# Shaping a minibinder against Stage III sporulation protein AG

The starting design is an 82-residue helical minibinder that rests its first and fourth helices on Stage III sporulation protein AG from Eubacteriales, possibly a single domain of that protein. All structures and effects here are computed predictions, judged at the interface rather than measured.

Target sequence: MAVTAMPVSDNKSENSISGSSSQTAEKLQLEEKLENLLGNVEGVGQVQVVLMTEEKKEIQGFYDSGIQQVTGVLVCAQGGGDPVVVQNIQEAVMALFQVDAHKIKIMKMK

Starting binder: SDPAINLLALFLRQYLIDARLVDKNVVREFVRIGKRRGGDYERAGREAERAYKEIKRGPKDEKRNIRIATRLLNFVIKLSKQ

Predicted structure:
């Protein structure tokens, strides 16, 4: 589990005070990177992303805990009024986060 | 869903959050599956492997990292439609 990738947790008991802050920082970083990524998609333009997340419990196998579970996605994009753009964003988000379409809201940005 | 697509999506998500979070075993398993399946899976595996090597160099060039992530996302979408 390398949410922070801090070597400190290997050598000493973790403060754990950054648990909440670390989750918030990871969410904000992911939102920012998604905005940059989706902005490269044809027709999207400027975009803002809000992720709804829940604290993730450990998952067996390759799918480690350490990344918050995304349970909903809100996207506001300049191209959010174009049905083709909306479909492409929805497909990307569904594949990326493995969430159902009902958990995704895509709106036009003004 | 397809376990291979789930692995690639997991790698991409980890890569976007913090490249240091990427589990090399996820990349290795996806590459193994890609070689077995061939086609776009193999190409996606090579791209994932390239992206993982960039992690070792650190996140020096954010624009390049975003372009790599975009190519991986396009593969996730493409493979999901097959």
């Amino acid at each position: 589990m390398a949410v922070t990738a801090m070597p400190v947790s290997d050598n000493k008991s973790e403060n754990s005070i950054s648990g909440s802050s670390s989750q918030t920082a990871e969410k904000l970083q992911l939102e920012e990177k998604l905005e940059n990524l989706l902005g490269n998609v044809e027709g999207v333009g400027q975009v803002q992303v809000v992720l709804m997340t829940e604290e993730k419990k450990e998952i067996q196998g390759f799918y480690d805990s350490g990344i918050q579970q995304v349970t909903g996605v809100l996207v506001c994009a300049q191209g959010g009024g174009d049905p083709v753009v909306v479909q492409n964003i929805q497909e990307a988000v569904m594949a990326l986060f493995q969430v159902d379409a009902h958990k995704i809201k895509i709106m036009k940005m003004k | 869903s397809d376990p291979a697509i789930n692995l690639l999506a997991l790698f991409l998500r980890q890569y976007l959050i913090d490249a240091r979070l990427v589990d090399k075993n996820v990349v290795r398993e996806f590459v193994r599956i890609g070689k077995r399946r061939g086609g776009d899976y193999e190409r996606a595996g090579r791209e994932a492997e390239r992206a993982y090597k960039e992690i070792k160099r650190g996140p020096k060039d954010e624009k390049r990292n975003i372009r790599i992530a975009t190519r991986l996302l396009n593969f996730v979408i493409k493979l999901s439609k097959q």

On binder helix 1, Ala9, Leu12 and Arg13 gather around target Leu96, while Leu16 lies against target Lys33 and Leu37. On helix 4, Ile66 meets target Asn36, Thr70 hydrogen-bonds to target Asn40, and Leu73 and Ile77 cover target Ala92. Each variant is compared with the template, the best design so far. Swaps always refer to the binder.

## Helix 1 and the loops

What does L7G+A9M do to the starting design? It is inferior by the score. Leu7 originally touches target Phe62 and Ala9 touches target Leu96, but the variant has no reliable docking pose. Glycine may loosen the helix, or methionine may crowd the interface; the pair does not tell us which.

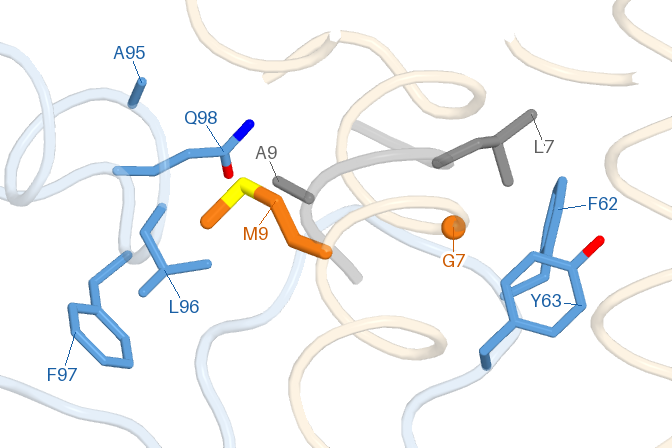
L7G+A9M near target Phe62 and Leu96, with old side chains in gray, new ones in orange and target residues in blue. Dashes in these pictures mark polar contacts in a single prediction; a bond that most other predictions lack is treated as absent in the text.

Does K60N make a difference? Computed binding is essentially unchanged, so the template stays. Neither lysine nor asparagine at this loop position keeps a contact with the target. Binder Ile17 loses touch with target Ile67, at no evident cost.

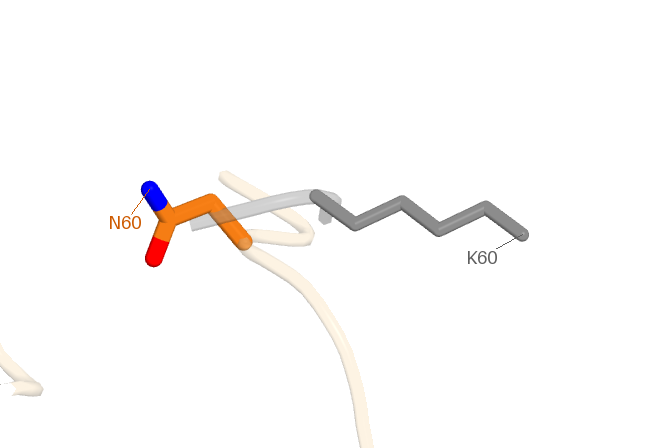
K60N, with no target residue close enough to draw.

How about L10F+L73G? The calculation disfavors it. Leu10 only grazes target Phe62 and Tyr63, whereas Leu73 sits against target Leu37 and Ala92. The variant cannot be placed with confidence. Stripping away the side chain at 73 is a plausible cause, though the phenylalanine may contribute.

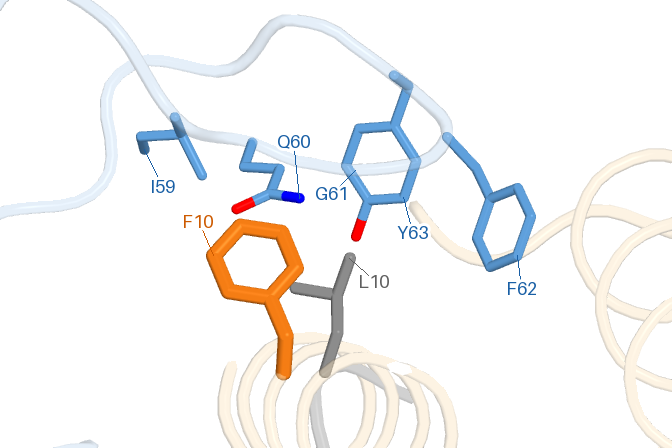
L10F beside target Phe62 and Tyr63.

And if the swaps are L10K+L21R? This variant is superior by the score and becomes the template. Neither new side chain holds on to the target, but the binder shifts. Ala9 gains target Ala95 and Ile77 gains target Val41 and Asn88, while Ile17 gives up its contacts with target Lys33 and Ile67. Replacing greasy side chains with charged ones may favor this seating, though neither swap can be credited alone.

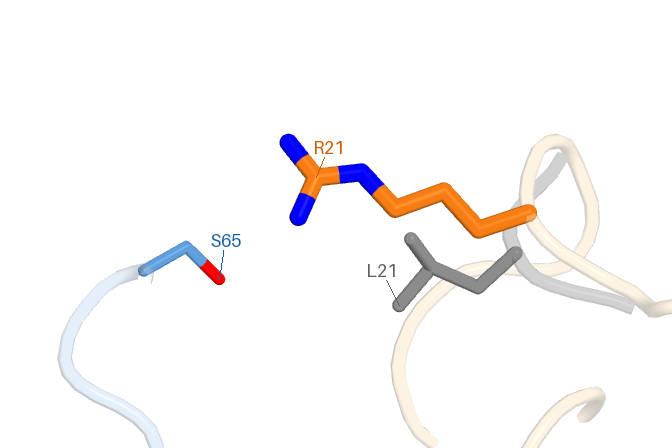
L21R near target Ser65, with the old binder laid onto the new pose.

What happens with A19P, in the loop after helix 1? Computed binding goes up sharply, and the proline is carried forward. Ala19 has no steady target contact, and Pro19 merely brushes target Lys33. Nearby, however, binder Leu16 gains packing against target Leu30, Lys33 and Leu34. Proline restricts the backbone, so it probably helps hold Leu16 in position.

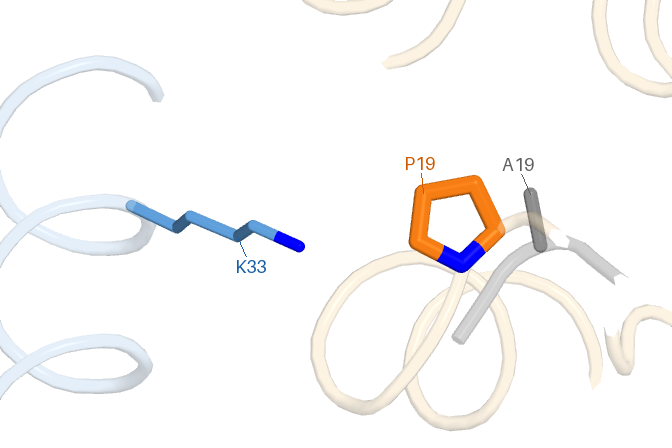
A19P beside target Lys33.

## The contact face of helix 4

What do we expect from L73V+I77V? It is predicted to be severely damaging. In the template, Leu73 reaches target Leu37, Val41 and Ala92, and Ile77 reaches target Val41, Asn88 and Ala92. With valines, no dependable pose emerges. Valine is still hydrophobic, but it is shorter and may leave this patch underfilled.

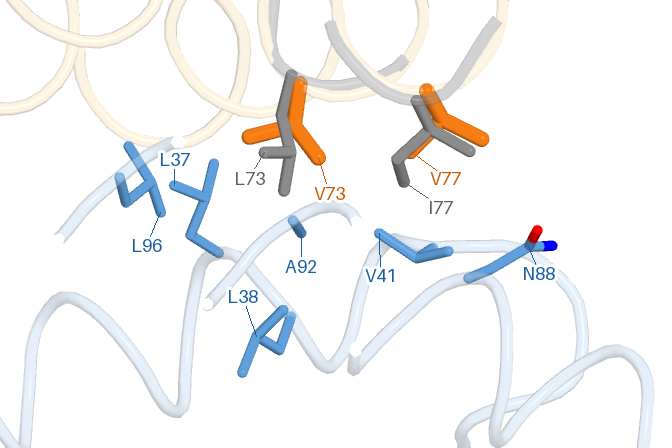
L73V+I77V near target Leu37, Val41 and Ala92, with the variant laid onto the earlier design's pose.

Does S80A, which removes only a hydroxyl, register? It does: the variant is expected to be a weaker binder. Alanine rests on target Glu91 just as serine does, yet binder Leu16 loses its packing on target Leu30, Lys33 and Leu34. A hydroxyl may suit the neighboring carboxylate, but the local contacts do not explain that distant loss.

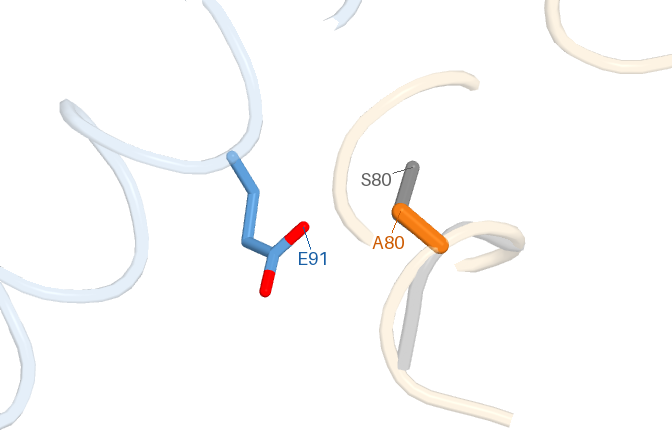
S80A beside target Glu91.

What does I77V do by itself? Computed binding falls steeply. Val77 keeps target Ala92 and picks up Glu91, but no longer reaches Val41 or Asn88. Helix 1 also loses contacts at Ala9 and Leu16. New salt bridges, from binder Glu62 to target Lys33 and binder Lys81 to target Glu91, do not compensate. Isoleucine's extra carbon apparently helps seat the whole binder.

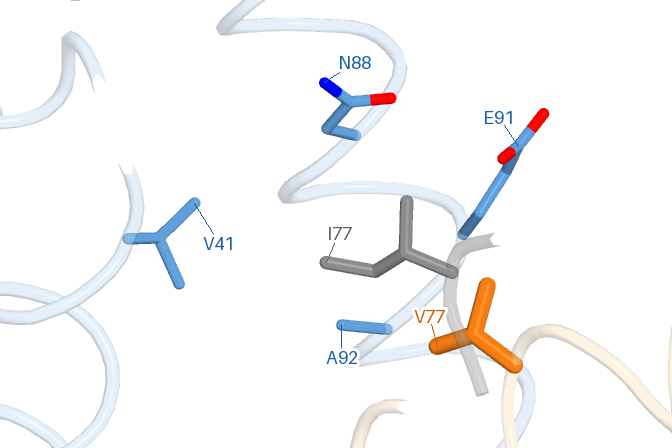
I77V among target Val41, Asn88, Glu91 and Ala92.

## Around both binding helices

How does L16W+N74E fare? It is strongly disfavored by the calculation. Tryptophan keeps leucine's contacts with target Leu30, Lys33 and Leu34, and trades Leu96 for Leu37 and Phe97. Position 74 goes from skimming target Val41 to skimming Asn40. Meanwhile, binder Thr70 loses its hydrogen bond to target Asn40, and Ile77 loses target Val41. Either the bulky ring or the new charge could be disturbing helix 4.

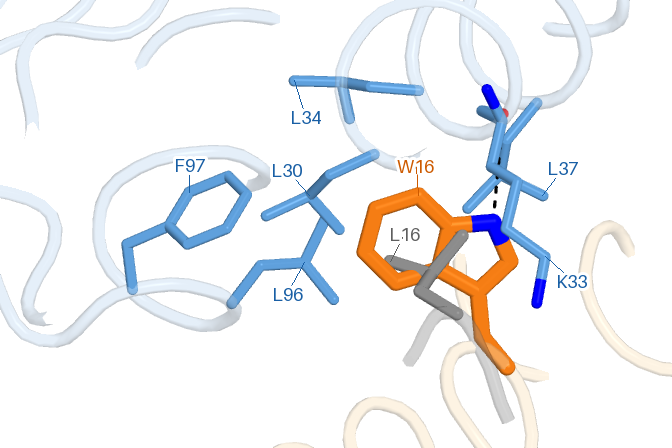
L16W among target Leu30, Lys33, Leu34, Leu37, Leu96 and Phe97.

What about N6T+S80G? This pair is far inferior by the score. Threonine, like asparagine, hardly meets target Gln98, while glycine abandons serine's contact with target Glu91. That lost contact and a more flexible helix are reasonable suspects, although N6T is not tested separately.

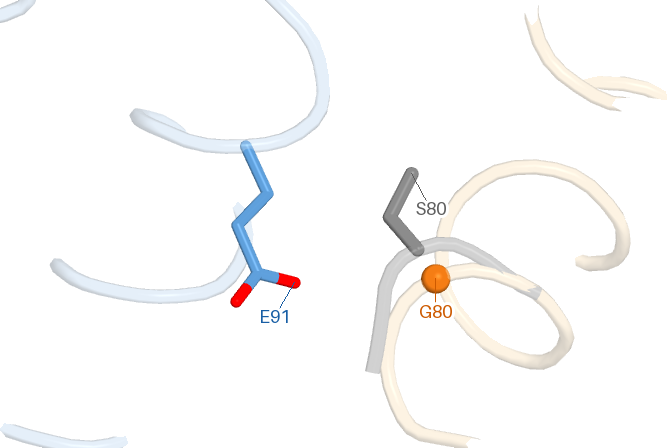
S80G beside target Glu91.

Where does P19L take us? To what is expected to be a much weaker binder. Proline's light touch on target Lys33 disappears, and binder Leu16 loses the very packing it gained with A19P. Since neither alanine nor leucine supports that packing, proline's backbone constraint is the likely benefit.

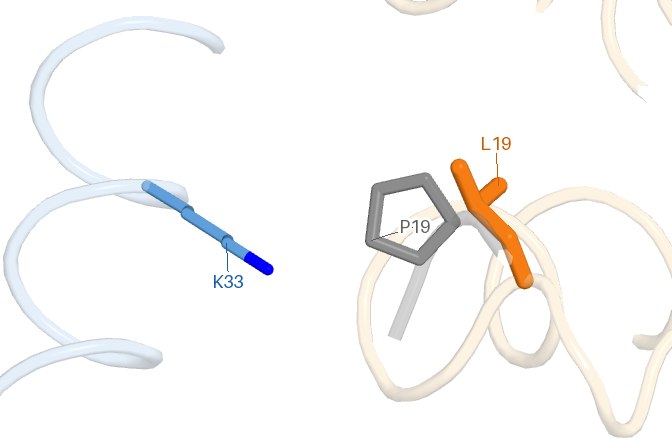
P19L near target Lys33.

What follows from I5N+A69G? Computed binding drops a long way. Ile5 has only a glancing contact with target Ala95, which asparagine loses, and position 69 stays marginally in touch with target Leu37. One turn along, binder Leu73 comes off target Ala92. Glycine might unsettle helix 4, but the polar swap at 5 could also matter.

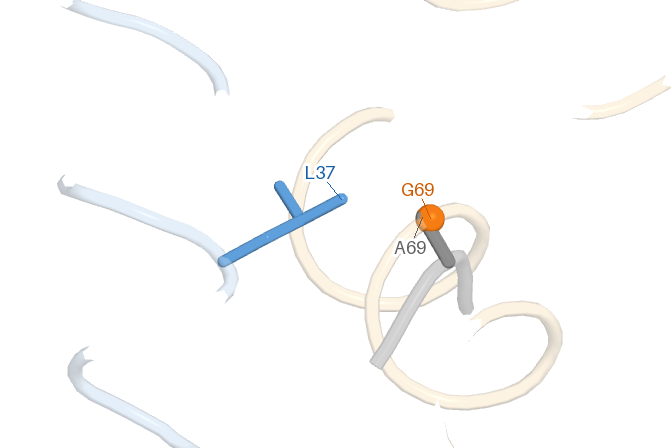
A69G beside target Leu37.

How does the interface respond to A9Y+L16D? The pair is predicted to be highly damaging. Ala9 normally fits against target Ala95, and Leu16 against target Leu30, Lys33, Leu34 and Leu96; the variant has no trustworthy pose. Tyrosine may be too large for its spot, and aspartate brings a charge to a leucine-rich surface. Either could be responsible.

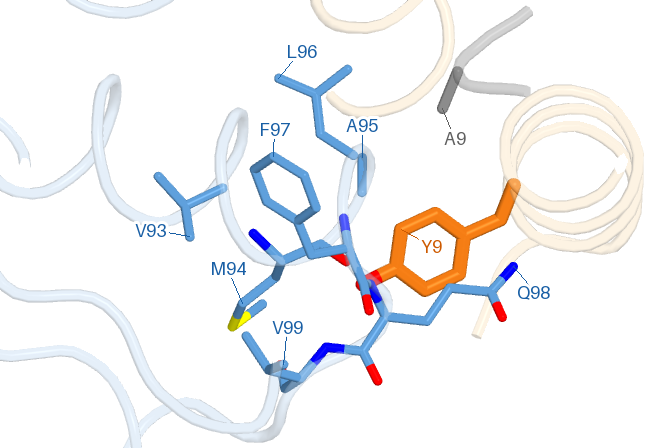
A9Y near target Ala95 and Leu96, with the variant laid onto the earlier design's pose.

## Along helix 4 and behind it

What comes of I66E+F75Y? The calculation favors it, making it the new template. Ile66 simply leans on target Asn36, whereas Glu66 keeps that packing and hydrogen-bonds to target Asn36 and Asn40. Position 75 has no lasting target contact either way, and binder Leu16 loses target Leu34. A carboxylate accepting hydrogen bonds from asparagine amides is the likelier explanation, although the swaps are only seen together.

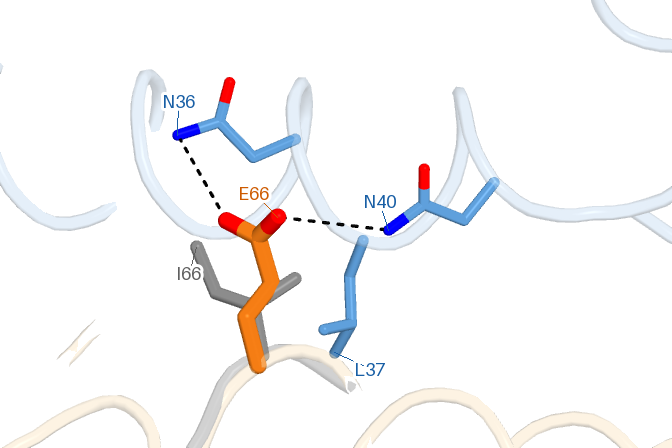
I66E beside target Asn36, Leu37 and Asn40.

What does glutamate do further along, in I77E? Here computed binding goes down sharply. Isoleucine's packing on target Val41, Asn88 and Ala92 gives way to a hydrogen bond with the Ala92 backbone, and the binder moves. Arg13 and Ile17 gain contacts, but Ala9 leaves target Ala95, and the hydrogen bonds from Leu16 to target Lys33 and Thr70 to target Asn40 break. As with valine, the lost hydrophobic fit seems decisive.

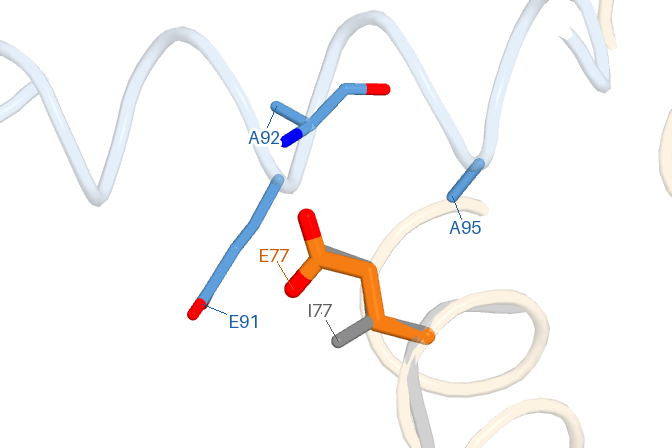
I77E near target Glu91, Ala92 and Ala95, with the old binder laid onto the new pose.

And what of A48L+V76I? It is inferior by the score. Position 48, on helix 3, stays clear of the target, and position 76 only grazes target Ala95 before and after. Binder Arg13 gains packing on target Leu96, but Leu16 loses it, and Glu66 loses its hydrogen bond to target Asn40. The added bulk may nudge the helices, though the contacts give no direct explanation.

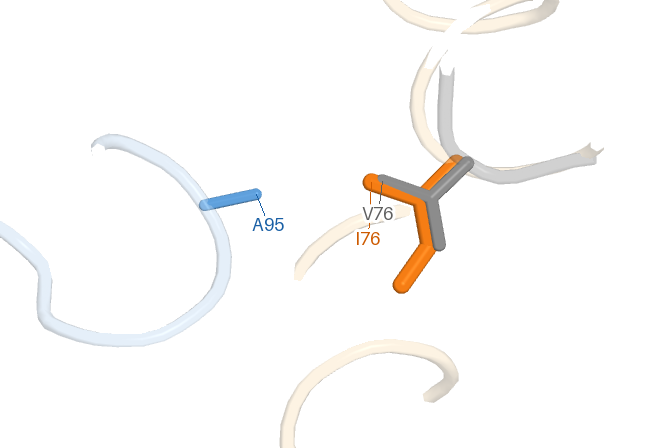
V76I beside target Ala95.

## The interface as a whole

The best design carries L10K+A19P+L21R+I66E+F75Y. It is far superior to the start by the score, and its interface is predicted with confidence.

Final binder: SDPAINLLAKFLRQYLIDPRRVDKNVVREFVRIGKRRGGDYERAGREAERAYKEIKRGPKDEKRNERIATRLLNYVIKLSKQ

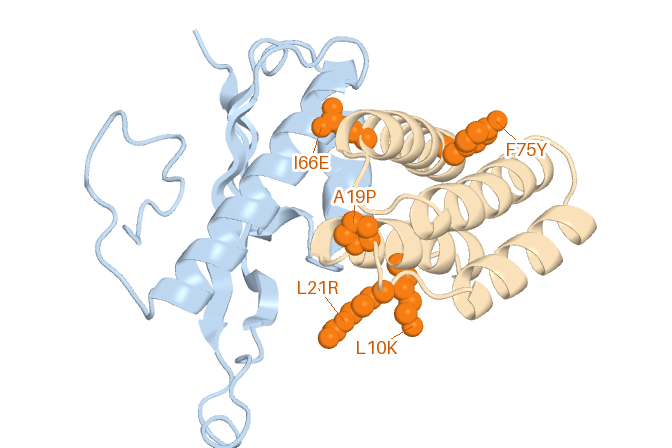
The final complex, with the target in pale blue, the binder in pale orange and side chains that differ from the start as orange spheres.

What, then, does this target want? The predictions favor a hydrophobic center. Binder Leu73 and Ile77 cover target Leu37, Val41 and Ala92, while Leu12 and Leu16 meet target Leu96, with Leu16 also reaching Leu30 and Lys33. Small alanines at 9 and 69 fit against target Ala95 and Leu37.

Around that center, they favor polar partners: binder Glu66 and Thr70 for target Asn36 and Asn40, Ser80 by target Glu91, Lys81 for target Asn88, and Arg13 for the backbone of target Leu96. Proline at 19 is preferred, probably for shaping the loop.

The clearest things to avoid are a shorter or charged side chain at 77 and the loss of Pro19 or Ser80. On the less direct evidence of paired swaps, the predictions also discourage glycine in the binding helices, shrinking Leu73, adding bulk at 9, and making 16 bulky or acidic.